# Mutating a minibinder against PTS sugar transporter subunit IIB

A loop tyrosine stood out at this site on PTS sugar transporter subunit IIB, from the Terrabacteria group, with several side chains of an 87-residue minibinder gathered around it. All structures and binding effects described here were computed, and none should be taken as an experimental result.

Target sequence: MMNIVLACQYGASTDLLAVKMQEAAKRLQLDAVINAYSFTRLEQVVDAADLVLLGPQIRFKKKTLQEQFKDRNVEIMVVNTVDYGMLNGEKVLLDAIAEIQKKENRNSH

Starting binder: QRLLELYEKIKKEYEKFAKLFERAEIKTPEDLERFAKRYGLRKIYEDGEVLYTFRRGDTVYTLVYDEDKDEWEPTVSLLSPEELENQ

This is the structural model for those sequences.
Amino acid sequence: MMNIVLACQYGASTDLLAVKMQEAAKRLQLDAVINAYSFTRLEQVVDAADLVLLGPQIRFKKKTLQEQFKDRNVEIMVVNTVDYGMLNGEKVLLDAIAEIQKKENRNSH
Amino acid sequence: QRLLELYEKIKKEYEKFAKLFERAEIKTPEDLERFAKRYGLRKIYEDGEVLYTFRRGDTVYTLVYDEDKDEWEPTVSLLSPEELENQ
Repeated sequence: MMNIVLACQYGASTDLLAVKMQEAAKRLQLDAVINAYSFTRLEQVVDAADLVLLGPQIRFKKKTLQEQFKDRNVEIMVVNTVDYGMLNGEKVLLDAIAEIQKKENRNSH
Repeated sequence: QRLLELYEKIKKEYEKFAKLFERAEIKTPEDLERFAKRYGLRKIYEDGEVLYTFRRGDTVYTLVYDEDKDEWEPTVSLLSPEELENQ
């Protein structure tokens, strides 16, 4: 089971995107769980996450969070801005899974 | 049903804002500042990064810089009822 955390600045949009991603996971029979949190609660949930998705409005925090969490078993990724705006949960989900697979490939050496 | 209305609202507002920004054909920093002034976007500095944002009711319009594409991109977000109460 892949545990994906979606962290954005604005709660209603975050919840809507998470719902669309979860609907896509069910439709595609993918073993993924998506949970949405405000950015300020991220530290409390990051240890259970395989991937953290950042909303585009907080893209600038990606490098800081990567450094902060580099000793944790988690990847950090920014949601594509068009996909965020159109609430394209399937595309966001598939891109998230691909990023998790890159982590697995790096660990296979 | 209520969730469908919210989905349609955010997509509609995003398409409108994105079309306005696309038609502005931003090529220089001066073009961006002119667009921001025309549409009431406020320049905000967060952790040394620049954002342009405007809020109307529960809807937030933001221009964000994507370093990978070297482009400014439009976004639209909705505030939760809790966020509206804490303003």

That tyrosine was target Tyr10. The binder's sheet also covered target Pro56, Gln57, Arg59 and Phe60, while its first helix lay against target Leu16, Gly85, Met86 and Leu87. Each trial was compared with the parent sequence, meaning the best design up to that point.

## Trial 1: E15W

E15W ranked about the same as the parent sequence and was not kept. Binder Glu15, in the first helix, had rested against target Met86, whereas tryptophan found no lasting contact. That glutamate contact therefore seemed to matter little.

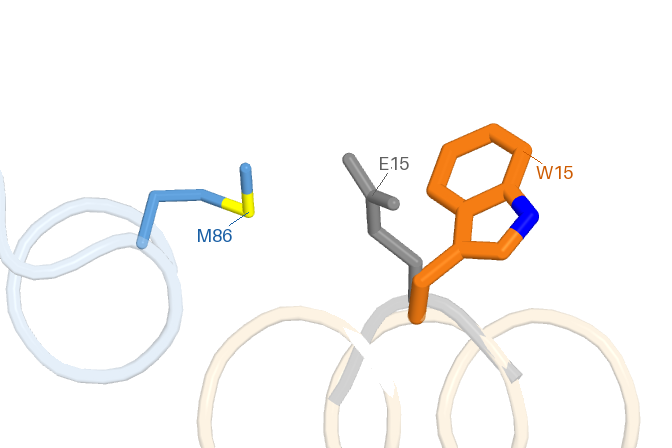
E15W beside target Met86, with the old side chain in gray, the new one in orange and the target in blue. Only one of the repeated predictions is pictured each time, with dashes for its possible hydrogen bonds; a bond that most other predictions lack is treated as absent in the text.

## Trial 2: E15H

E15H also left the ranking unchanged, so Glu15 stayed. Histidine still touched target Met86. Binder Thr75 gained contacts with target Thr81, Tyr84 and Gly85, while binder Lys11, Val64 and Asp66 lost some packing, a reshuffle with no evident net benefit.

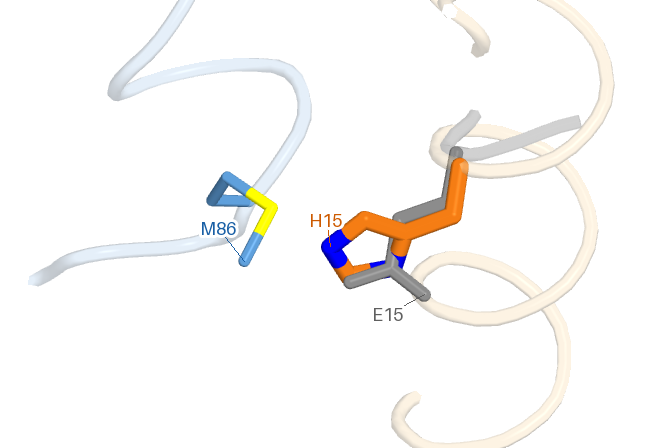
E15H next to target Met86.

## Trial 3: Y14R, S77Q, L79R and E83I

Together, Y14R, S77Q, L79R and E83I ranked far worse and were discarded. In the parent sequence, binder Tyr14 lay on target Gly85 and Met86, and binder Ser77, Leu79 and Glu83 surrounded target Tyr10. Ser77 also hydrogen-bonded to target Gln57 and Tyr84, and Glu83 to the backbone of target Gly11.

The variant could not be placed reliably on the target. Disturbing two patches at once was a plausible cause, but no single mutation could be blamed.

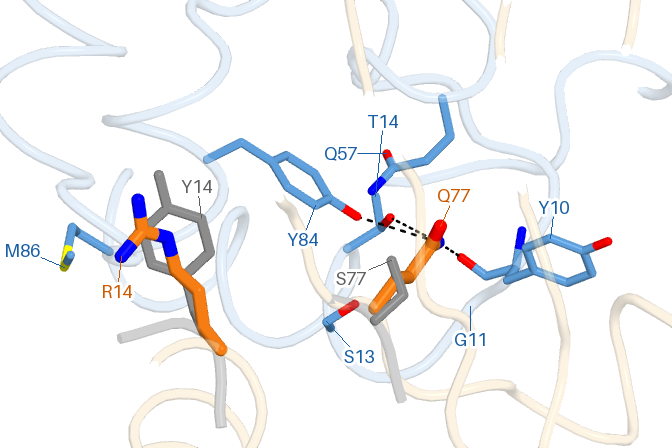
S77Q and Y14R with target Tyr10, Gln57, Tyr84 and Met86 among the surrounding residues.

## Trial 4: Y14F, E73H and L78Y

The combination of Y14F, E73H and L78Y ranked level with the parent sequence, which was retained. Binder Phe14 still covered target Gly85 and Met86 and also reached Val82, suggesting that the tyrosine hydroxyl was dispensable. On strand 4, binder His73 touched target Thr81 but lacked the glutamate's hydrogen bond. Binder Tyr78 went on bonding through its backbone, now to target Ala12 as well as Ser13.

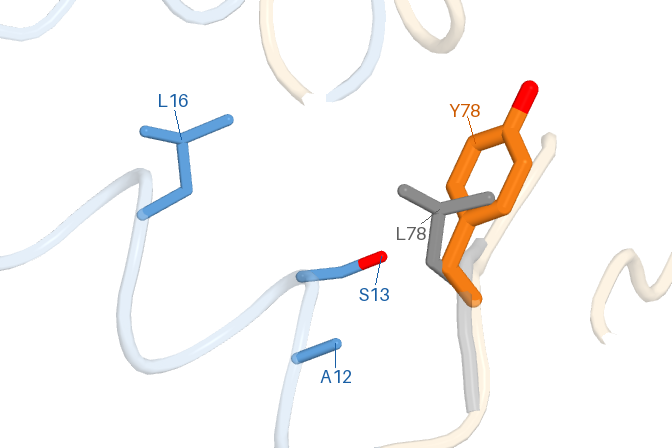
L78Y near target Ala12, Ser13 and Leu16.

## Trial 5: K11I, K19R, R23K and L79M

With K11I, K19R, R23K and L79M, the design ranked far better and became the parent sequence. Binder Ile11 met target Met86 as lysine had, and loop residue Met79 took over from leucine against target Tyr10. Binder helix positions 19 and 23 had no persistent target contact before or after, while binder Ser80 newly touched target Gly11.

Isoleucine may have offered the target methionine a more hydrophobic neighbor, and a flexible methionine may have fitted the tyrosine ring more closely. This trial alone could not separate those effects.

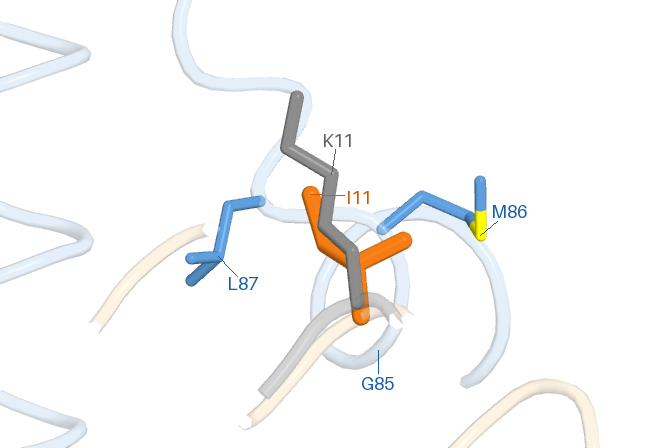
K11I alongside target Gly85, Met86 and Leu87.

## Trial 6: M79L

The reversion M79L ranked worse, so Met79 stayed. This isolated a contribution from binder position 79, without showing that it supplied the whole earlier gain. Both side chains touched target Tyr10, so the contacts did not explain the difference, although a favorable sulfur–aromatic interaction was one possibility.

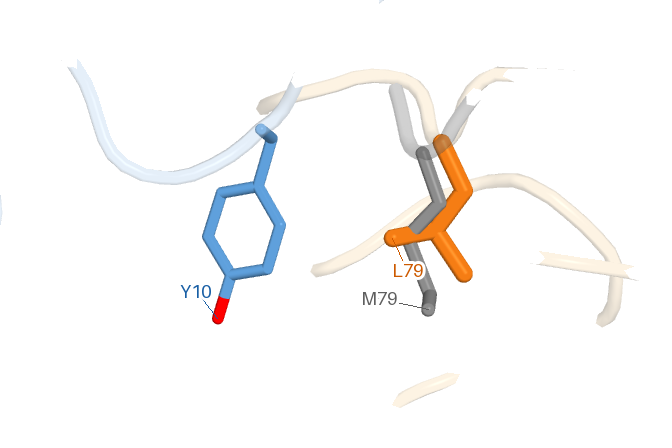
M79L against target Tyr10.

## Trial 7: S80T

S80T made no appreciable difference to the ranking and was left behind. In this binder loop, serine had touched target Gly11, and threonine reached Ala12 too. The additional contact brought no clear gain in predicted binding.

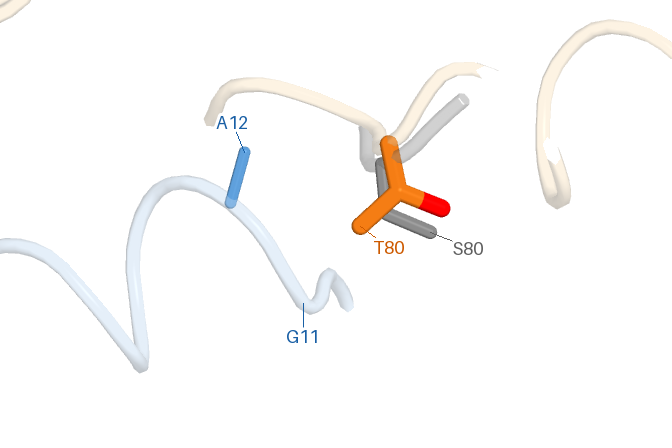
S80T beside target Gly11 and Ala12.

## Trial 8: I10H

I10H ranked better and was carried forward. Binder Ile10, in the first helix, had simply leaned on target Leu87. Histidine kept that contact, added packing against target Tyr84, and hydrogen-bonded to target Ser13 and the backbone of Tyr84 and Gly85. Elsewhere, binder Ile11 reached target Leu87, while binder Tyr7 and Ser80 lost touch with target Leu16 and Gly11, respectively.

Histidine's ring can both donate and accept hydrogen bonds, so it probably satisfied polar groups that a hydrocarbon side chain could only cover.

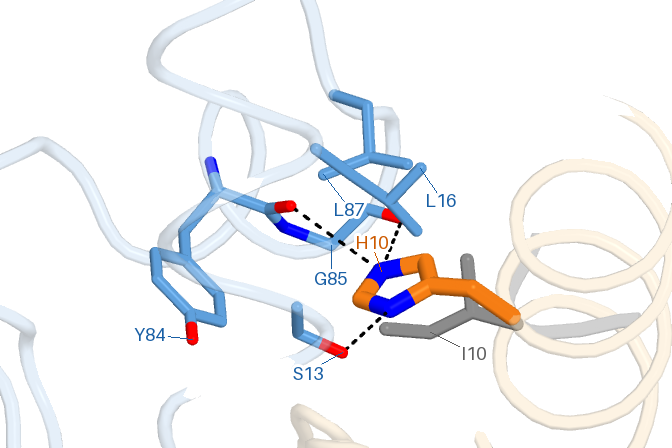
I10H among target Ser13, Leu16, Tyr84, Gly85 and Leu87.

## Trial 9: Y14A, E49K and L78F

A far worse ranking followed Y14A, E49K and L78F, and none was kept. Binder Ala14 still touched target Gly85 but no longer reached Met86. Binder Lys49, on strand 2, remained against target Phe60, and Phe78 preserved the backbone bonds to target Ala12 and Ser13.

Losing the ring at position 14 was the most visible suspect. A new positive charge near target Arg59 and Lys61 might also have hurt, but neither effect was isolated.

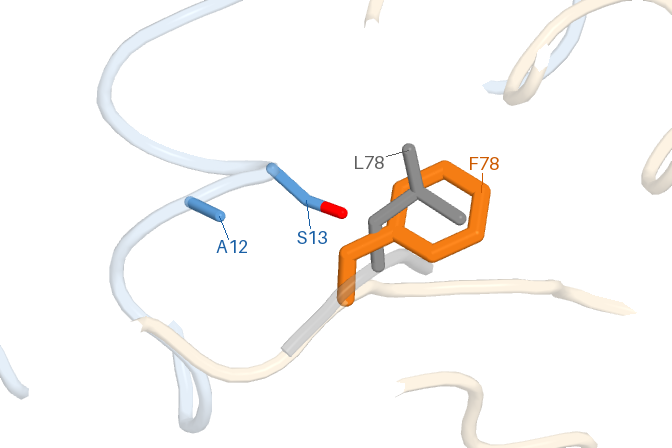
L78F next to target Ala12 and Ser13.

## Trial 10: H10V, V76H and S77D

The variant carrying H10V, V76H and S77D ranked worse and was dropped. Binder Val10 retained only the contact with target Leu87, giving up histidine's hydrogen bonds. On strand 4, position 76 remained marginal to the interface, and Asp77 kept the bonds to target Gln57 and Tyr84. The loss fitted the advantage of His10 seen in trial 8, though partly burying a charged aspartate could have contributed.

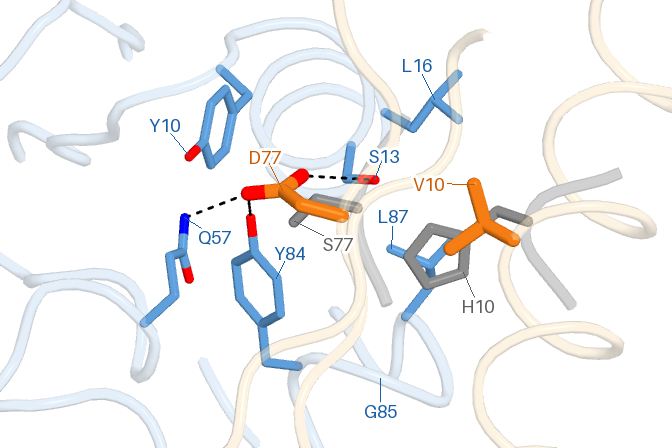
S77D and H10V with target residues including Tyr10, Ser13, Gln57, Tyr84 and Leu87.

## Trial 11: Y7W, H10F, E49L and K69D

Y7W, H10F, E49L and K69D ranked far worse as a set, leaving the parent sequence in place. Binder Phe10 packed broadly between target Ser13, Leu16, Tyr84, Gly85 and Leu87, but its ring could not replace histidine's hydrogen bonds. Binder Ser77 also lost its bond to target Tyr84.

Binder Trp7 stayed on target Lys20 and Leu87, Leu49 stayed on target Phe60, and loop position 69 lost a glancing contact with target Asn80. Extra packing apparently failed to make up for lost polar interactions, although any of the mutations could have shared responsibility.

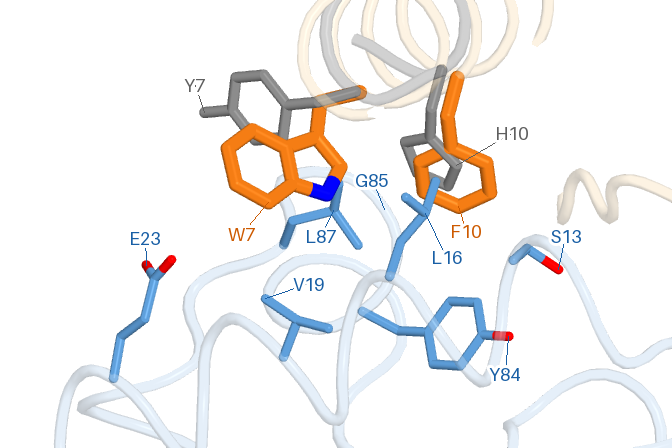
H10F and Y7W near target Ser13, Leu16, Val19, Glu23, Tyr84, Gly85 and Leu87.

## Trial 12: K69N, E73G and L78N

After K69N, E73G and L78N, the design ranked worse and was set aside. Binder Asn69 no longer grazed target Asn80, and Gly73 lost the hydrogen bond and most of the packing with target Thr81. Binder Asn78 maintained the backbone bonds to target Ala12 and Ser13. Glycine and asparagine are both poor strand formers, so a less stable strand 4 may have added to the cost.

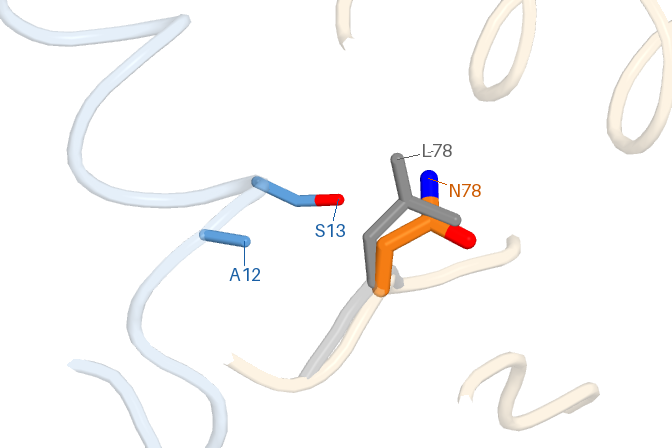
L78N alongside target Ala12 and Ser13.

## Trial 13: Y7A, E49A and V64N

Y7A, E49A and V64N ranked better, and all three entered the parent sequence. Binder Ala7 only brushed target Lys20 and Leu87, where tyrosine had packed, and Ala49 still met target Phe60. On strand 3, Val64's packing against target Pro56 and Arg59 gave way to faint contacts from asparagine.

The gains appeared elsewhere: binder His10 packed against target Gly85, Glu73 formed a salt bridge with target Arg59, and Ser80 returned to target Gly11. Trimming side chains may have let the binder settle differently, but the credit belonged to the set.

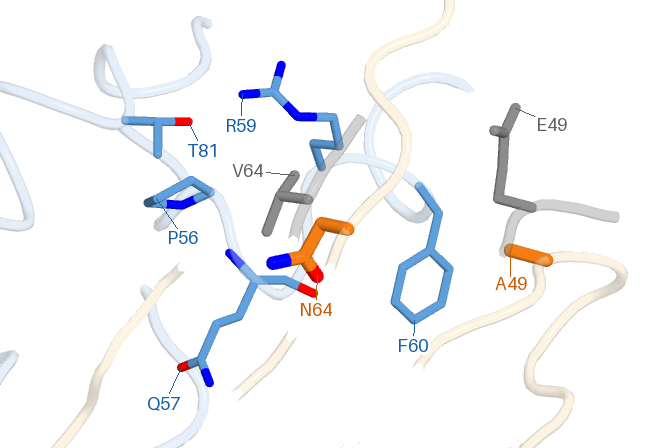
V64N and E49A with target Pro56, Gln57, Arg59, Phe60 and Thr81.

## Trial 14: Y14R, E15L and E46Y

Combining Y14R, E15L and E46Y gave a worse ranking, so the parent sequence stood. Binder Arg14 touched target Gly85 but lost Met86. Binder Leu15 and Tyr46, the latter on strand 1, kept their respective contacts with target Met86 and Phe60, while binder Asp47 came off Phe60. Once more a decline accompanied removal of the aromatic ring at position 14, which was suggestive without being conclusive.

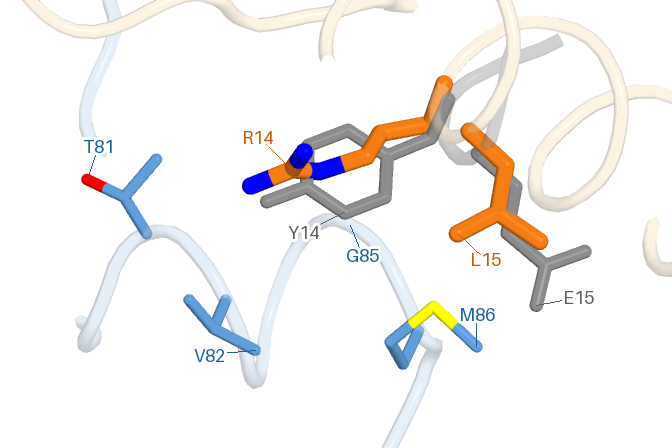
Y14R and E15L near target Thr81, Val82, Gly85 and Met86.

## Trial 15: L51Y

The ranking held steady with L51Y, which was not adopted. Either side chain at this strand 2 position lay against target Phe60. Neither the aromatic pairing nor a new hydrogen bond from binder Asn64 to the backbone of target Gln57 yielded a clear advantage.

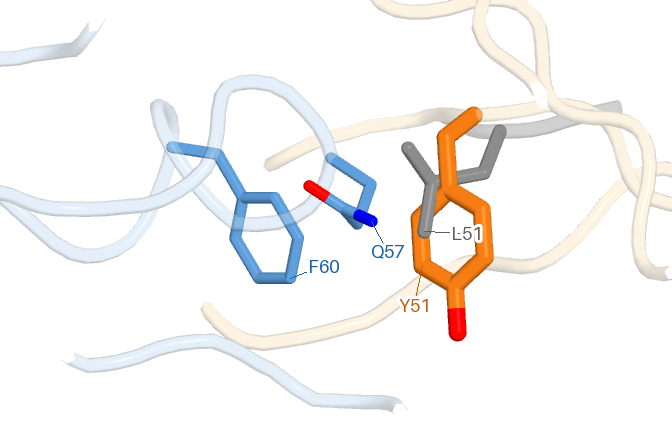
L51Y beside target Gln57 and Phe60.

## Trial 16: Y14E, N64A, E67D and V76R

Y14E, N64A, E67D and V76R ranked far worse and were rejected. Beforehand, binder Tyr14 had covered target Gly85 and Met86, loop residue Glu67 had formed a salt bridge with target Lys63, and Asn64 and Val76 had made only light contact. No dependable binding arrangement emerged afterward, so the new contacts were unknown. Placing a charge on the patch beneath Tyr14 was one plausible cause.

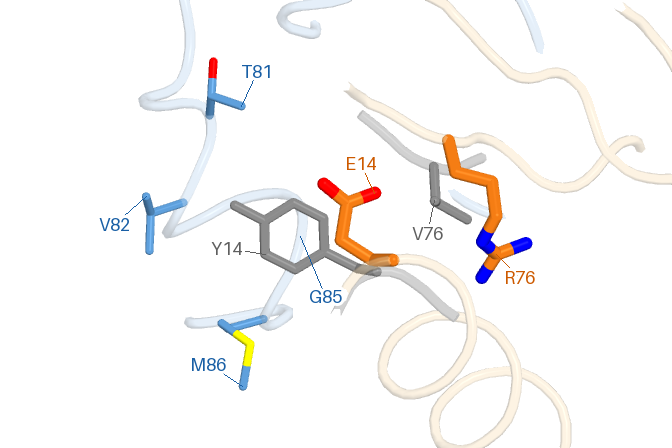
Y14E and V76R with target Thr81, Val82, Gly85 and Met86.

## Trial 17: E73V

E73V ranked on a par with the parent sequence, so Glu73 remained. Valine kept the packing against target Thr81 but lost the hydrogen bond to it and the salt bridge to target Arg59. Binder Asn64 picked up a hydrogen bond to that arginine, perhaps compensating, while binder Thr62 and Ser80 lost some packing. Taken with the histidine and glycine variants, this suggested that position 73 needed to reach the threonine more than it needed a charge.

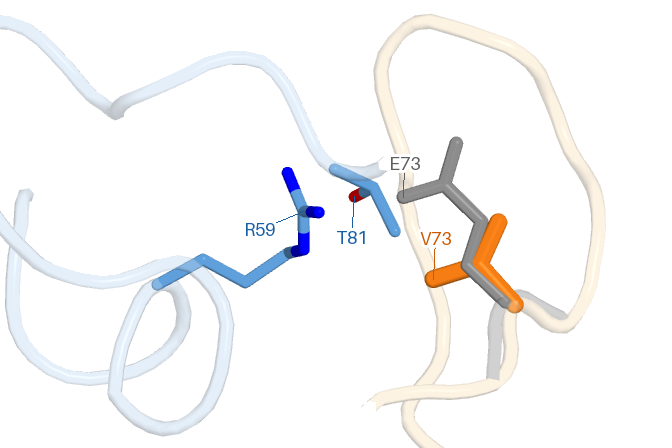
E73V near target Arg59 and Thr81.

## The final design

The best design came from trial 13 and carried Y7A, I10H, K11I, K19R, R23K, E49A, V64N and L79M. It ranked far better than the start, and its interface was predicted with confidence.

Final binder: QRLLELAEKHIKEYEKFARLFEKAEIKTPEDLERFAKRYGLRKIYEDGAVLYTFRRGDTVYTLNYDEDKDEWEPTVSLMSPEELENQ

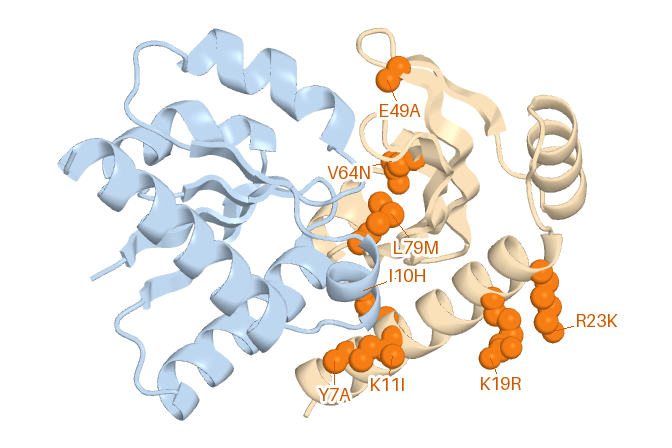
The final complex, with the target in pale blue, the binder in pale orange and side chains that differ from the start as orange spheres.

## What this target wants from a binder

The predictions most clearly favored two binder residues, each tested alone: histidine at position 10, hydrogen-bonding to target Ser13 and the backbone of Tyr84 and Gly85, and methionine rather than leucine at position 79, against target Tyr10. Less directly, they favored tyrosine or phenylalanine at binder position 14, over target Gly85 and Met86. Binder Ile11, Ala7, Ala49 and Asn64 were supported only as members of groups.

The better-ranked designs also kept binder Ser77 bonded to target Gln57 and Tyr84, Glu83 beside target Tyr10, and the backbone at position 78 paired with the target around Ala12 and Ser13. Acidic binder loops faced target Arg59, Lys61 and Lys63. Binder positions 15, 51, 73 and 80 tolerated the single mutations tried.

The predictions argued against a purely hydrophobic residue at binder position 10. On evidence from combined mutations only, they also disfavored small or charged residues at 14, glycine at 73, and replacing several neighbors of target Tyr10 at once. Larger side chains against target Phe60 brought no predicted gain in binding.